# Mutating an antibody Fv against the sulfur carrier protein ThiS

The starting design is an antibody Fv modelled against ThiS, a sulfur carrier protein from Desulfobulbales. Every structure and binding effect here is computed rather than measured, and may be mistaken.

Target: MEIYINGKPEETGPSNIHQLVDKKGLKADSLVVELNRQIIKQTQWHEVHLQDGDRLELLSFVGGG

Starting design: VH: QVQLQQSGPRLVRPSQTLSLTCAISGDSVSTEGDIWSWIRQSPSRGLEWLGRTIYVDKWFNDYAVSVKSRITVNPDTSRNQFTLQLNSVTPEDTALYYCARHRLEEGQYYFDYWGQGTLVTVSS VL: QSALTQPASVSGSPGQSITISCTGTSSNIGSYDYVSWYQQHPDKAPKVLLYDVSKRPSGVSSRFSGSKSGNTASLTISGLQAEDQADYHCSSADDKVRQVFGGGTKLTVL

Structure prediction before any mutation:
């Protein structure tokens, strides 16, 4: 399936948000995730499965304060 | 109705720290998904985003590469405000500084409320 | 300097239409529809006119419209009025979803 990550198209297999973040090697504790213009909390990442045409924004931050 | 009220000094000497405060009414600095930013404006550079803070289960910060080594943005929930600290200033940091809100809720990728602006001059 | 390129100035007469361009790269305007436009009168903070390329927040006149093609976004002001004399700023998200701005355009209404 094709999804958009930070505006770039990517081909991916079936995945939830948690699996995608792990596959990309991103630090979960430094990430705010928005799917189709809605914030998805980290506790929900295992439950939210990506679909063809989904727009995912991965906002990376420098550790929390 | 949301209002952002800025305060802080208007003259800072080179090598010192510039500190500005943005007090919030009509919203909370800790509202989930509300991004609180500092933006500055100068004739030579136009508008320049400097940094942001957001609360989503915990606090996150993000800073522009151009100032990343010198900037801190701190939320203060007890006073419902957030601050800018910019260390080691030079005359090139002379600018009109704004605080502004950007909401992620419903994908709002624009700054809907701005403070009144603070003109900071960095001069000997 | 600015991440996005705008003309330094444009001018028009009352009643005319004018267009202000904003050119970025494939990593911001070319890839994202998160383009916004701000109007700024002297001694005032910027005020949003458009977001998501062409959407108007409540209370913004339909005389303001937006579009993009490739790496260039455009703001069009129709039925130009004296009150439209101001600075206009474009903004987009970069490839790290951070806000980036153009250098601004001064509109003069003659």
């Amino acid at each position: 399936m094709e999804i958009y990550i930070n505006g770039k198209p990517e081909e991916t297999g079936p995945s939830n948000i948690h699996q995608l973040v792990d596959k990309k090697g991103l630090k979960a504790d430094s990430l705010v995730v928005e799917l189709n213009r809605q914030i998805i909390k980290q506790t929900q990442w295992h439950e939210v499965h990506l679909q063809d045409g989904d727009r995912l924004e991965l906002l990376s931050f420098v550790g929390g304060g | 109705q949301v209002q952002l009220q800025q305060s802080g000094p208007r003259l800072v000497r080179p090598s010192q720290t510039l500190s500005l405060t943005c007090a919030i009414s009509g919203d909370s600095v800790s509202t989930e998904g509300d991004i609180w930013s500092w933006i500055r404006q100068s004739p030579s550079r136009g508008l320049e985003w400097l940094g942001r803070t957001i609360y989503v289960d915990k606090w996150f910060n993000d800073y522009a590469v151009s100032v990343k080594s010198r900037i801190t943005v701190n939320p203060d929930t007890s006073r419902n405000q957030f601050t800018l600290q910019l260390n080691s200033v030079t005359p090139e940091d002379t600018a009109l500084y704004y605080c502004a809100r950007h909401r992620l809720e419903e994908g709002q990728y624009y700054f809907d409320y701005w403070g009144q602006g603070t003109l900071v001059t960095v001069s000997s | 300097q600015s991440a996005l390129t705008q003309p330094a100035s444009v001018s028009g007469s009352p009643g005319q239409s004018i267009t202000i361009s904003c050119t970025g790269t494939s990593s911001n305007i070319g890839s994202y529809d998160y383009v916004s436009w701000y109007q700024q009168h002297p001694d005032k903070a910027p005020k949003v006119l458009l977001y998501d390329v062409s959407k108007r927040p409540s209370g913004v006149s339909s005389r303001f419209s937006g579009s993009k093609s490739g790496n260039t976004a455009s703001l069009t002001i129709s039925g130009l009025q004296a009150e439209d004399q101001a600075d206009y700023h474009c903004s987009s998200a970069d490839d790290k979803v951070r806000q980036v701005f153009g250098g601004g355009t001064k509109l003069t209404v003659l």

Numbering runs sequentially along each chain and follows no antibody scheme. Heavy-chain CDR-H2 gathers around target F61 and V32, while heavy-chain L104 in CDR-H3 rests on target I39 and L59. The light chain covers target N6, G7 and E57. Salt bridges join heavy-chain E32 to target K41, and light-chain D52 to target R37. Each variant is built on, and compared with, the best design so far, called the template.

## 1. Heavy-chain E32A+G33A+F60Y, light-chain D52T

Heavy-chain E32 and light-chain D52 hold the salt bridges just described. Heavy-chain G33 grazes target I39, and heavy-chain F60 lies against target S30, L31, V32 and F61. Entry — this variant against the target: a predicted regression from the template.

Heavy-chain A33 now meets target I39, and Y60 keeps most of the phenylalanine's contacts, but the salt bridges disappear. Losing that charge pairing is a plausible cause, though no mutation is tested alone.

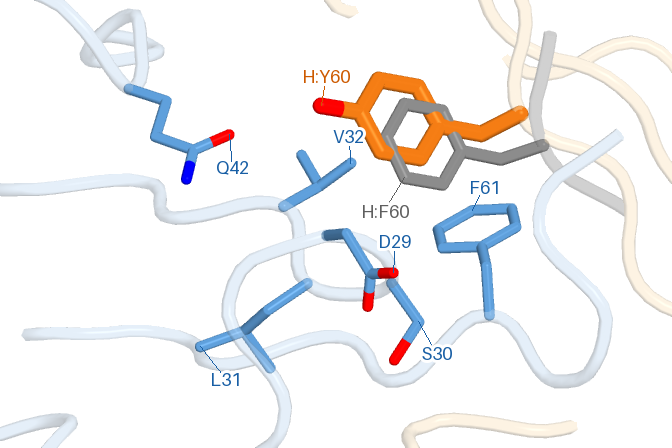
Heavy-chain F60Y near target S30, V32 and F61, with the old side chain gray, the new one orange and target residues blue. In every panel, a dashed line is a polar contact in that particular model; the text goes by what most predictions agree on, which may be fewer bonds.

## 2. Heavy-chain D57R, light-chain D95Q

Heavy-chain D57 only brushes target K41, as light-chain D95 does target N6. Flag on D57R+D95Q: a large predicted affinity loss.

No reliable pose emerges, so there are no new contacts to read. Arginine may be repelled by target K41, but that is conjecture.

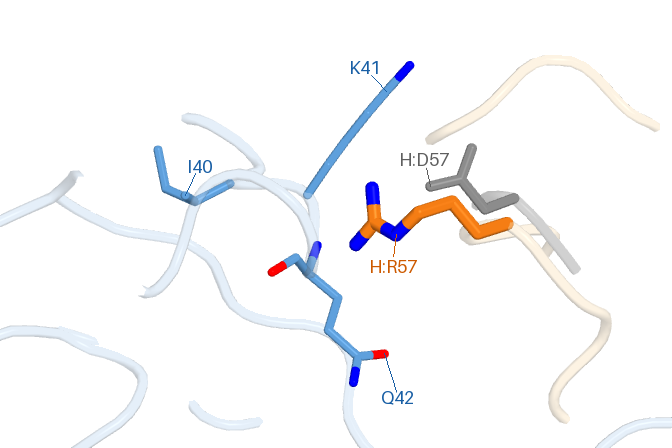
Heavy-chain D57R, overlaid on the template's pose, near target I40, K41 and Q42.

## 3. Heavy-chain D57E+K58Y

Heavy-chain D57 sits at the edge of target K41, and heavy-chain K58 lies along target D29, hydrogen-bonding to its backbone. Once D57E+K58Y is in place, the binder is predicted to hold the target more loosely.

The longer glutamate contacts target K41 and hydrogen-bonds to target T43 and the Q42 backbone. The tyrosine leaves target D29, a loss that may outweigh those additions.

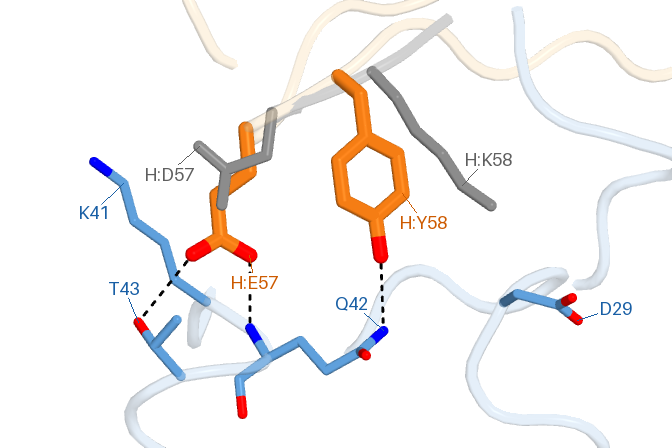
Heavy-chain D57E+K58Y with target D29, K41, Q42 and T43.

## 4. Light-chain V97M

Light-chain V97 rests against target N6 and L59. The model suggests that V97M leaves affinity for the target higher than before, and this variant becomes the template.

Methionine keeps those contacts and also reaches target E57. As the only mutation, it earns the credit; its longer, flexible side chain probably fills space along the target strand that valine cannot.

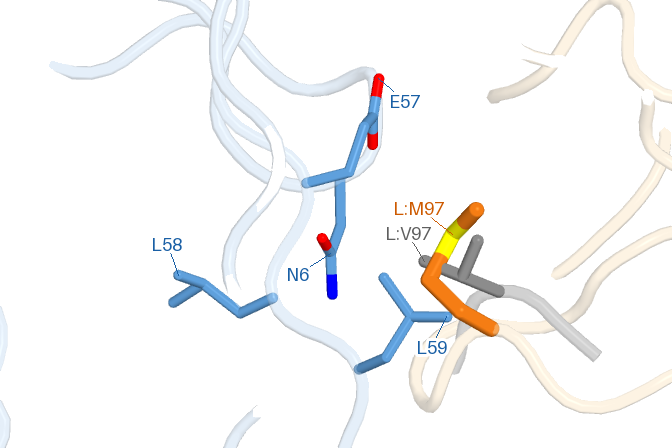
Light-chain V97M with target N6, E57, L58 and L59.

## 5. Heavy-chain G33W+R52W

Heavy-chain G33 lies just within reach of target I39, and heavy-chain R52 leans on target F61. Entry — G33W+R52W against the target: a large computed regression from the template.

The complex cannot be placed with confidence. Tryptophan may be too bulky at either site, particularly in place of glycine, but no contacts are available to confirm this.

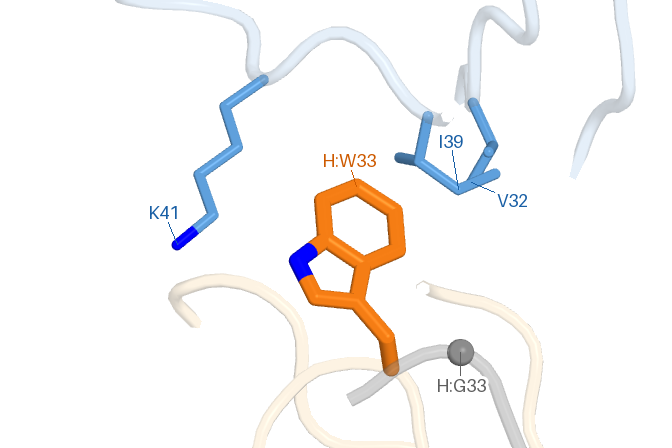
Heavy-chain G33W near target V32, I39 and K41.

## 6. Heavy-chain R52Y+E105N, light-chain Y32R+K55E

Heavy-chain R52 contacts target F61, while light-chain Y32 covers target N6 and G7 and hydrogen-bonds to the N6 backbone. Heavy-chain E105 and light-chain K55 have no stable target partner. Flag on this combination: a predicted affinity gain, and all four mutations enter the template.

Heavy-chain Y52 stays on target F61, and heavy-chain N105 meets target I39. Light-chain R32 keeps the backbone bond and adds a salt bridge to target E57, while light-chain E55 remains out of contact. Aromatic packing, the added contact and the charge pair could each contribute; their shares are unresolved.

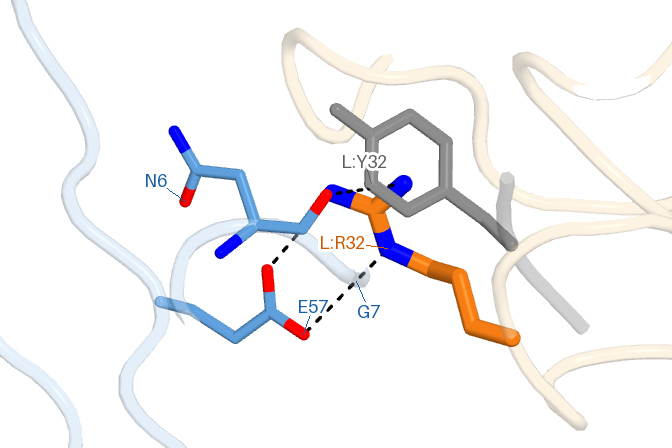
Light-chain Y32R with target N6, G7 and E57.

## 7. Light-chain Y34W

Light-chain Y34 lies against target R37 and E57 and hydrogen-bonds to the latter. With Y34W in place, the binder is expected to bind more loosely.

Tryptophan still touches target E57, but the hydrogen bond and the contact with target R37 are gone. This single change suggests that the site depends on tyrosine's hydroxyl and shape, which a larger ring does not reproduce.

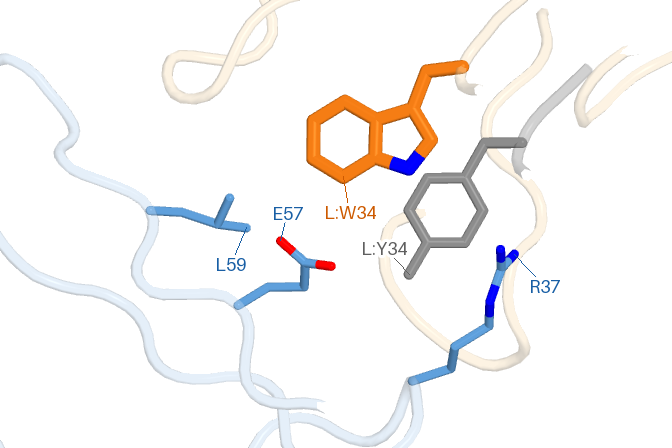
Light-chain Y34W with target R37, E57 and L59.

## 8. Heavy-chain G107N+Y109I, light-chain S31T+Y34W

Heavy-chain G107 hydrogen-bonds through its backbone to target R37; heavy-chain Y109 contacts that arginine and hydrogen-bonds to target E34. Light-chain S31 touches target G7, and light-chain Y34 engages target R37 and E57. The model suggests that these mutations leave affinity lower than before.

Heavy-chain N107 touches target R37 without the backbone bonds, while heavy-chain I109 and light-chain T31 lose steady contact. Light-chain W34 again lacks the bond to target E57. The thinner polar network is a likely cause, although Y34W alone already gives a predicted loss.

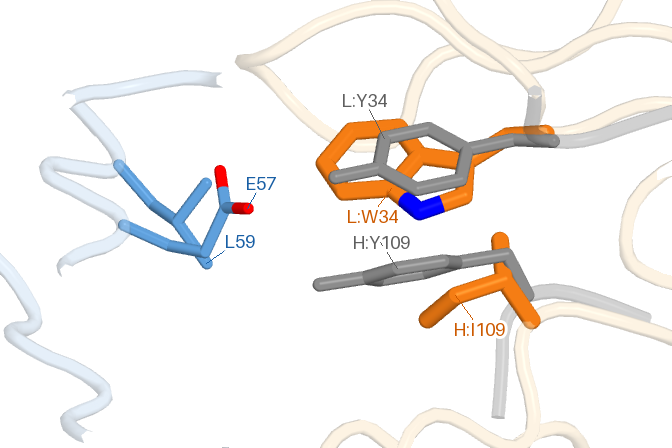
Light-chain Y34W and heavy-chain Y109I near target E57 and L59, with the template overlaid on the variant's pose.

## 9. Heavy-chain Y52R+V56I+D57N+G107S

On the heavy chain, Y52 contacts target F61, V56 covers target V32 and I39, and G107 bonds to target R37. In this template, heavy-chain D57 forms a salt bridge with target K41. Entry — this variant against the target: a modelled regression.

Isoleucine preserves the valine's contacts, but the other new residues only skim their partners. The loss probably lies among those weakened contacts.

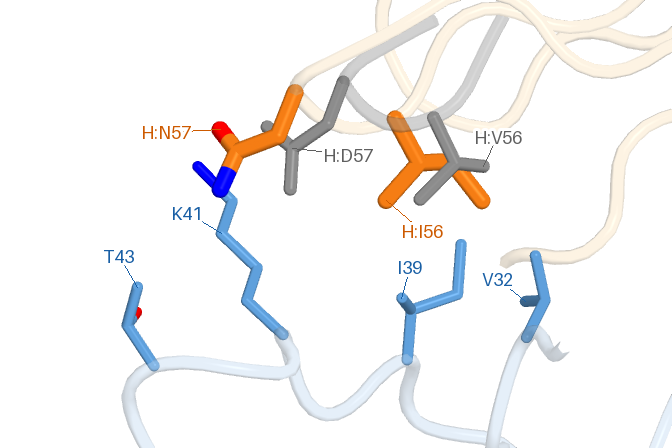
Heavy-chain V56I+D57N with target V32, I39, K41 and T43.

## 10. Heavy-chain Y52K+L104K

Heavy-chain Y52 sits on target F61, and heavy-chain L104 on target E34, I39 and L59. Flag on Y52K+L104K: a predicted affinity loss.

Heavy-chain K52 still reaches target F61. Heavy-chain K104 forms a salt bridge with target E34 but gives up target L59. The new pair may not repay the cost of placing a charge on a largely hydrophobic patch, and removing the tyrosine ring may also matter.

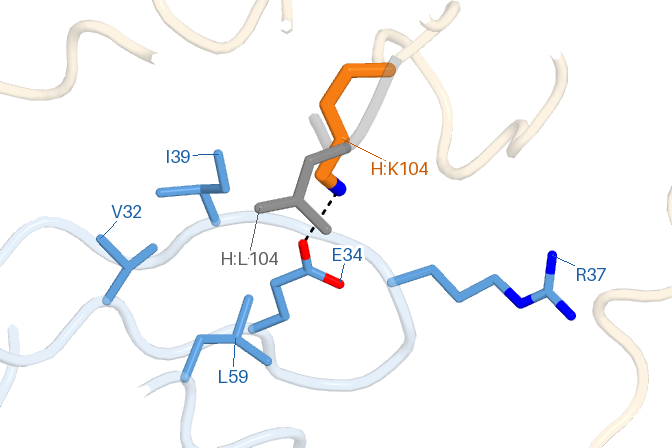
Heavy-chain L104K with target E34, I39 and L59.

## 11. Heavy-chain F60Y+L104V+E106R, light-chain R32D

Heavy-chain F60 covers target S30, V32 and F61; heavy-chain L104 covers target E34, I39 and L59; and heavy-chain E106 grazes target R37. Light-chain R32 engages target N6 and E57. Once these mutations are made, the binder is predicted to bind far more loosely.

Light-chain D32 loses the salt bridge and nearly leaves target N6. Heavy-chain Y60 drops target V32, and heavy-chain V104 drops target E34, although heavy-chain R106 makes a backbone bond to target R37. Charge reversal near target E57 and reduced packing are both plausible causes.

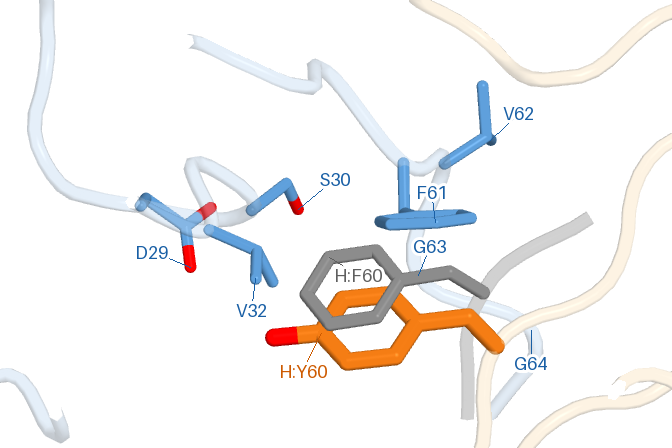
Heavy-chain F60Y with target S30, V32 and F61.

## 12. Heavy-chain N61R+N105D

Heavy-chain N61 scarcely meets target F61, while heavy-chain N105 rests on target I39. The model suggests that N61R+N105D leaves affinity about where it was, so the template stands.

The arginine hydrogen-bonds to the backbone of target G65, while the aspartate makes only glancing contacts. These changes may cancel, or neither may matter much.

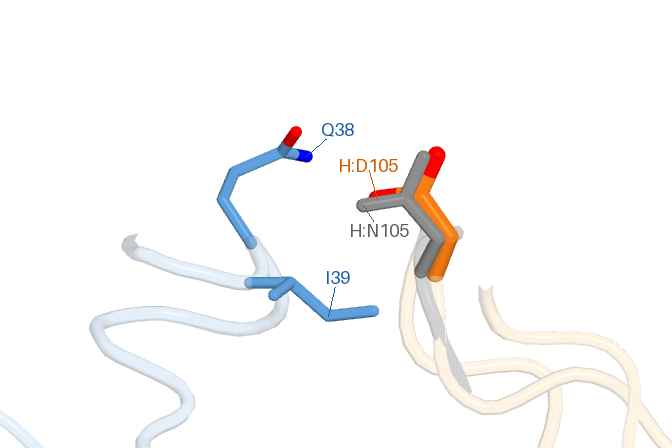
Heavy-chain N105D beside target Q38 and I39.

## 13. Heavy-chain D57E+L104F, light-chain S31P+R32E

Heavy-chain D57 pairs with target K41, and heavy-chain L104 spans target E34, I39 and L59. Light-chain S31 touches target G7, and light-chain R32 engages target N6 and E57. Entry — this variant against the target: a predicted regression from the template.

Heavy-chain F104 keeps the leucine's partners, but heavy-chain E57 loses the salt bridge and light-chain P31 hardly reaches target G7. Light-chain E32 pairs with target R55 while lying close to the like charge of target E57. Less favorable electrostatics could explain the result.

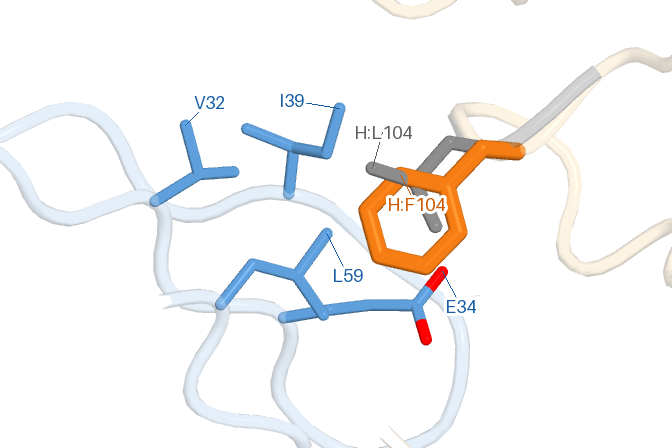
Heavy-chain L104F with target V32, E34, I39 and L59.

## 14. Heavy-chain N105V, light-chain S31N

Heavy-chain N105 contacts target I39, and light-chain S31 contacts target G7. Flag on N105V+S31N: a computed affinity loss.

Light-chain N31 adds packing against target Y4 and hydrogen bonds with target G7 and R55. Heavy-chain V105, however, loses steady contact, and heavy-chain Y109 no longer packs against target E34. A loosened CDR-H3 may cost more than the light chain adds.

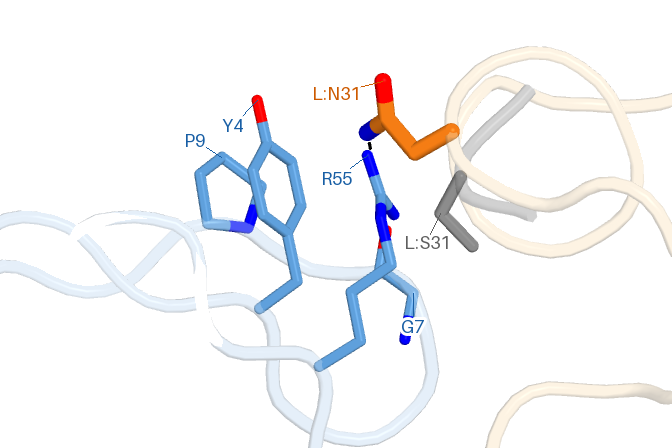
Light-chain S31N near target Y4, G7 and R55, with the template overlaid on the variant's pose.

## 15. Heavy-chain N105Q

Heavy-chain N105 again starts against target I39. With N105Q in place, the binder is expected to bind much as before, and the template keeps asparagine.

Glutamine makes the same contact, suggesting that the site accepts a neutral amide of either length.

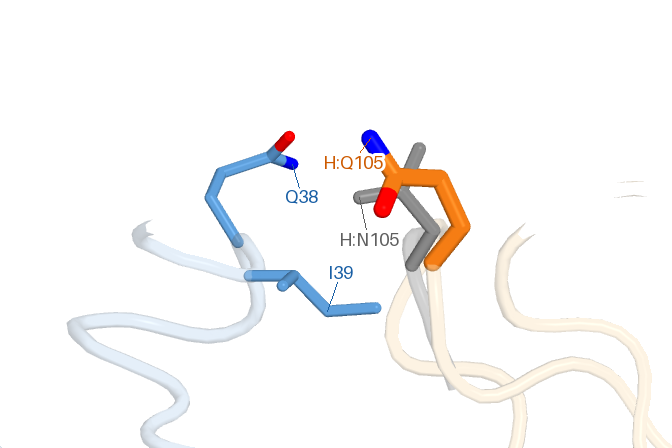
Heavy-chain N105Q beside target Q38 and I39.

## 16. Heavy-chain D57Y+F60M, light-chain S31Y+D52E

Heavy-chain D57 pairs with target K41, and heavy-chain F60 covers target S30, V32 and F61. Light-chain S31 touches target G7, and light-chain D52 pairs with target R37. The model suggests that this set lowers affinity for the target.

The tyrosines find new hydrogen bonds, and light-chain E52 retains its salt bridge. However, the pairing with target K41 goes, heavy-chain M60 misses target V32, and heavy-chain V56 leaves target I39. The added polar contacts apparently do not compensate.

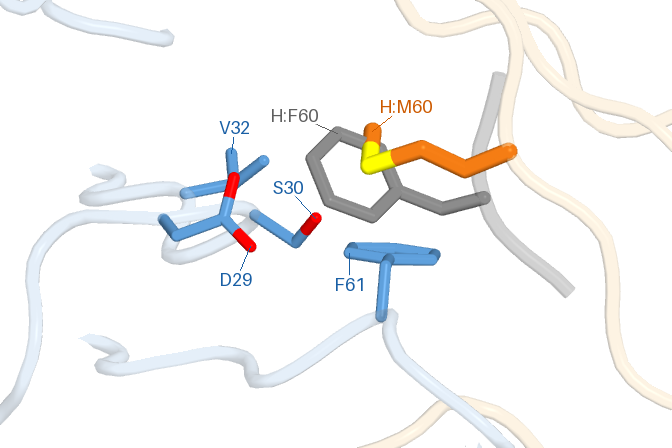
Heavy-chain F60M with target D29, S30, V32 and F61.

## 17. Light-chain R32Y

Light-chain R32 hydrogen-bonds to the backbone of target N6 and forms a salt bridge with target E57. Entry — R32Y against the target: essentially no predicted change, so arginine stays.

The restored tyrosine has no stable contact. The pose shifts, bringing heavy-chain L104 onto target F61 and light-chain D95 into a backbone bond with target S60. The arginine's salt bridge therefore seems dispensable, perhaps because the shifted pose compensates.

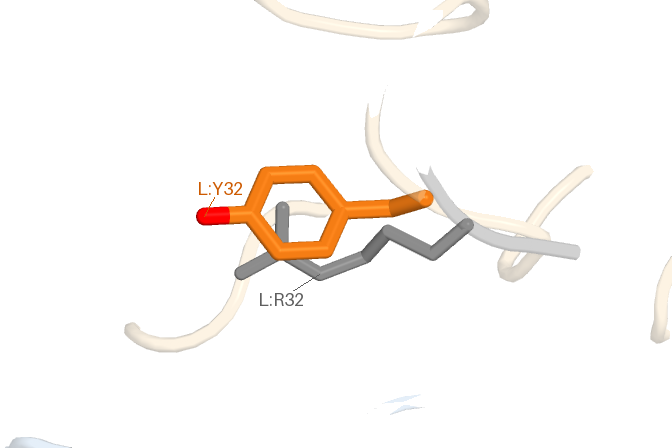
Light-chain R32Y, with the template overlaid on the variant's pose and no target residue near enough to draw.

## 18. Heavy-chain E32D+H102F

Heavy-chain E32 forms a salt bridge with target K41, while heavy-chain H102 has no steady target partner. Flag on E32D+H102F: a predicted affinity gain, and both mutations are carried forward.

Aspartate keeps the salt bridge, and phenylalanine stays out of contact. The pose shifts: heavy-chain L104 trades target E34 for F61, and heavy-chain F60 leaves target V32. Heavy-chain N105 and light-chain D95 hydrogen-bond to the backbones of target I39 and S60, respectively. The mutated residues' own contacts do not explain the gain; an indirect effect on how the loops sit is possible.

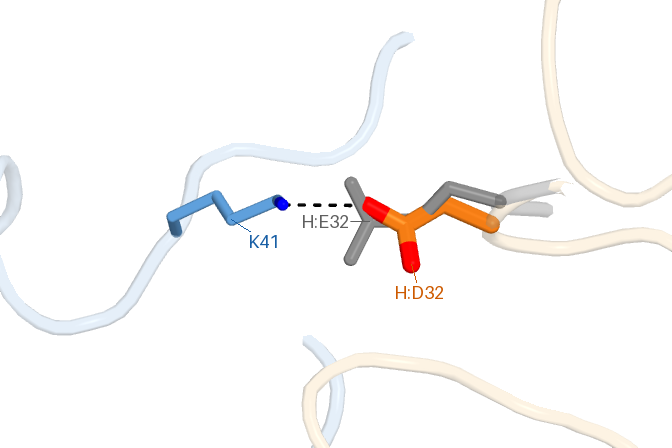
Heavy-chain E32D beside target K41.

## The resulting design

Variant 18 is the best overall. It carries heavy-chain E32D+R52Y+H102F+E105N and light-chain Y32R+K55E+V97M. It is predicted to bind far better than the start, with a confidently modelled interface.

Final design: VH: QVQLQQSGPRLVRPSQTLSLTCAISGDSVSTDGDIWSWIRQSPSRGLEWLGYTIYVDKWFNDYAVSVKSRITVNPDTSRNQFTLQLNSVTPEDTALYYCARFRLNEGQYYFDYWGQGTLVTVSS VL: QSALTQPASVSGSPGQSITISCTGTSSNIGSRDYVSWYQQHPDKAPKVLLYDVSERPSGVSSRFSGSKSGNTASLTISGLQAEDQADYHCSSADDKMRQVFGGGTKLTVL

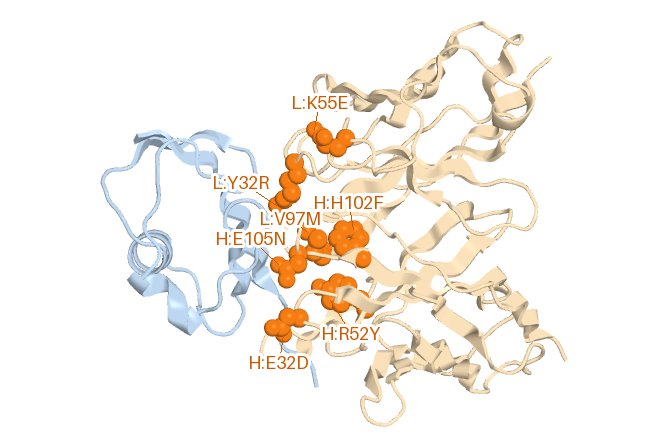
The whole final complex, with the target pale blue, the binder pale orange and side chains that differ from the start as orange spheres.

## What ThiS wants from a binder

The predictions favor hydrophobic and aromatic cover for target V32, I39, L59 and F61. Heavy-chain Y52, I54, V56, F60 and L104 supply it, along with light-chain M97, the only gain traced to a single mutation.

Around that patch, they favor aspartates at heavy-chain 32 and 57 facing target K41, and an acid at light-chain 52 facing target R37. Tyrosines at light-chain 34 and heavy-chain 109 hydrogen-bond to target E57 and E34, respectively, with the clearer evidence for the light-chain site. A neutral amide at heavy-chain 105 suits target I39, and light-chain 32 accepts arginine or tyrosine.

The predictions disfavor tryptophan at light-chain 34. With less certainty, because the mutations come in groups, they also disfavor an acid at light-chain 32, lysine at heavy-chain 104, paired tryptophans at heavy-chain 33 and 52, and removal of the acids facing target K41 and R37. Extra hydrogen bonds at the rim generally do not appear to repay lost packing or charge pairing.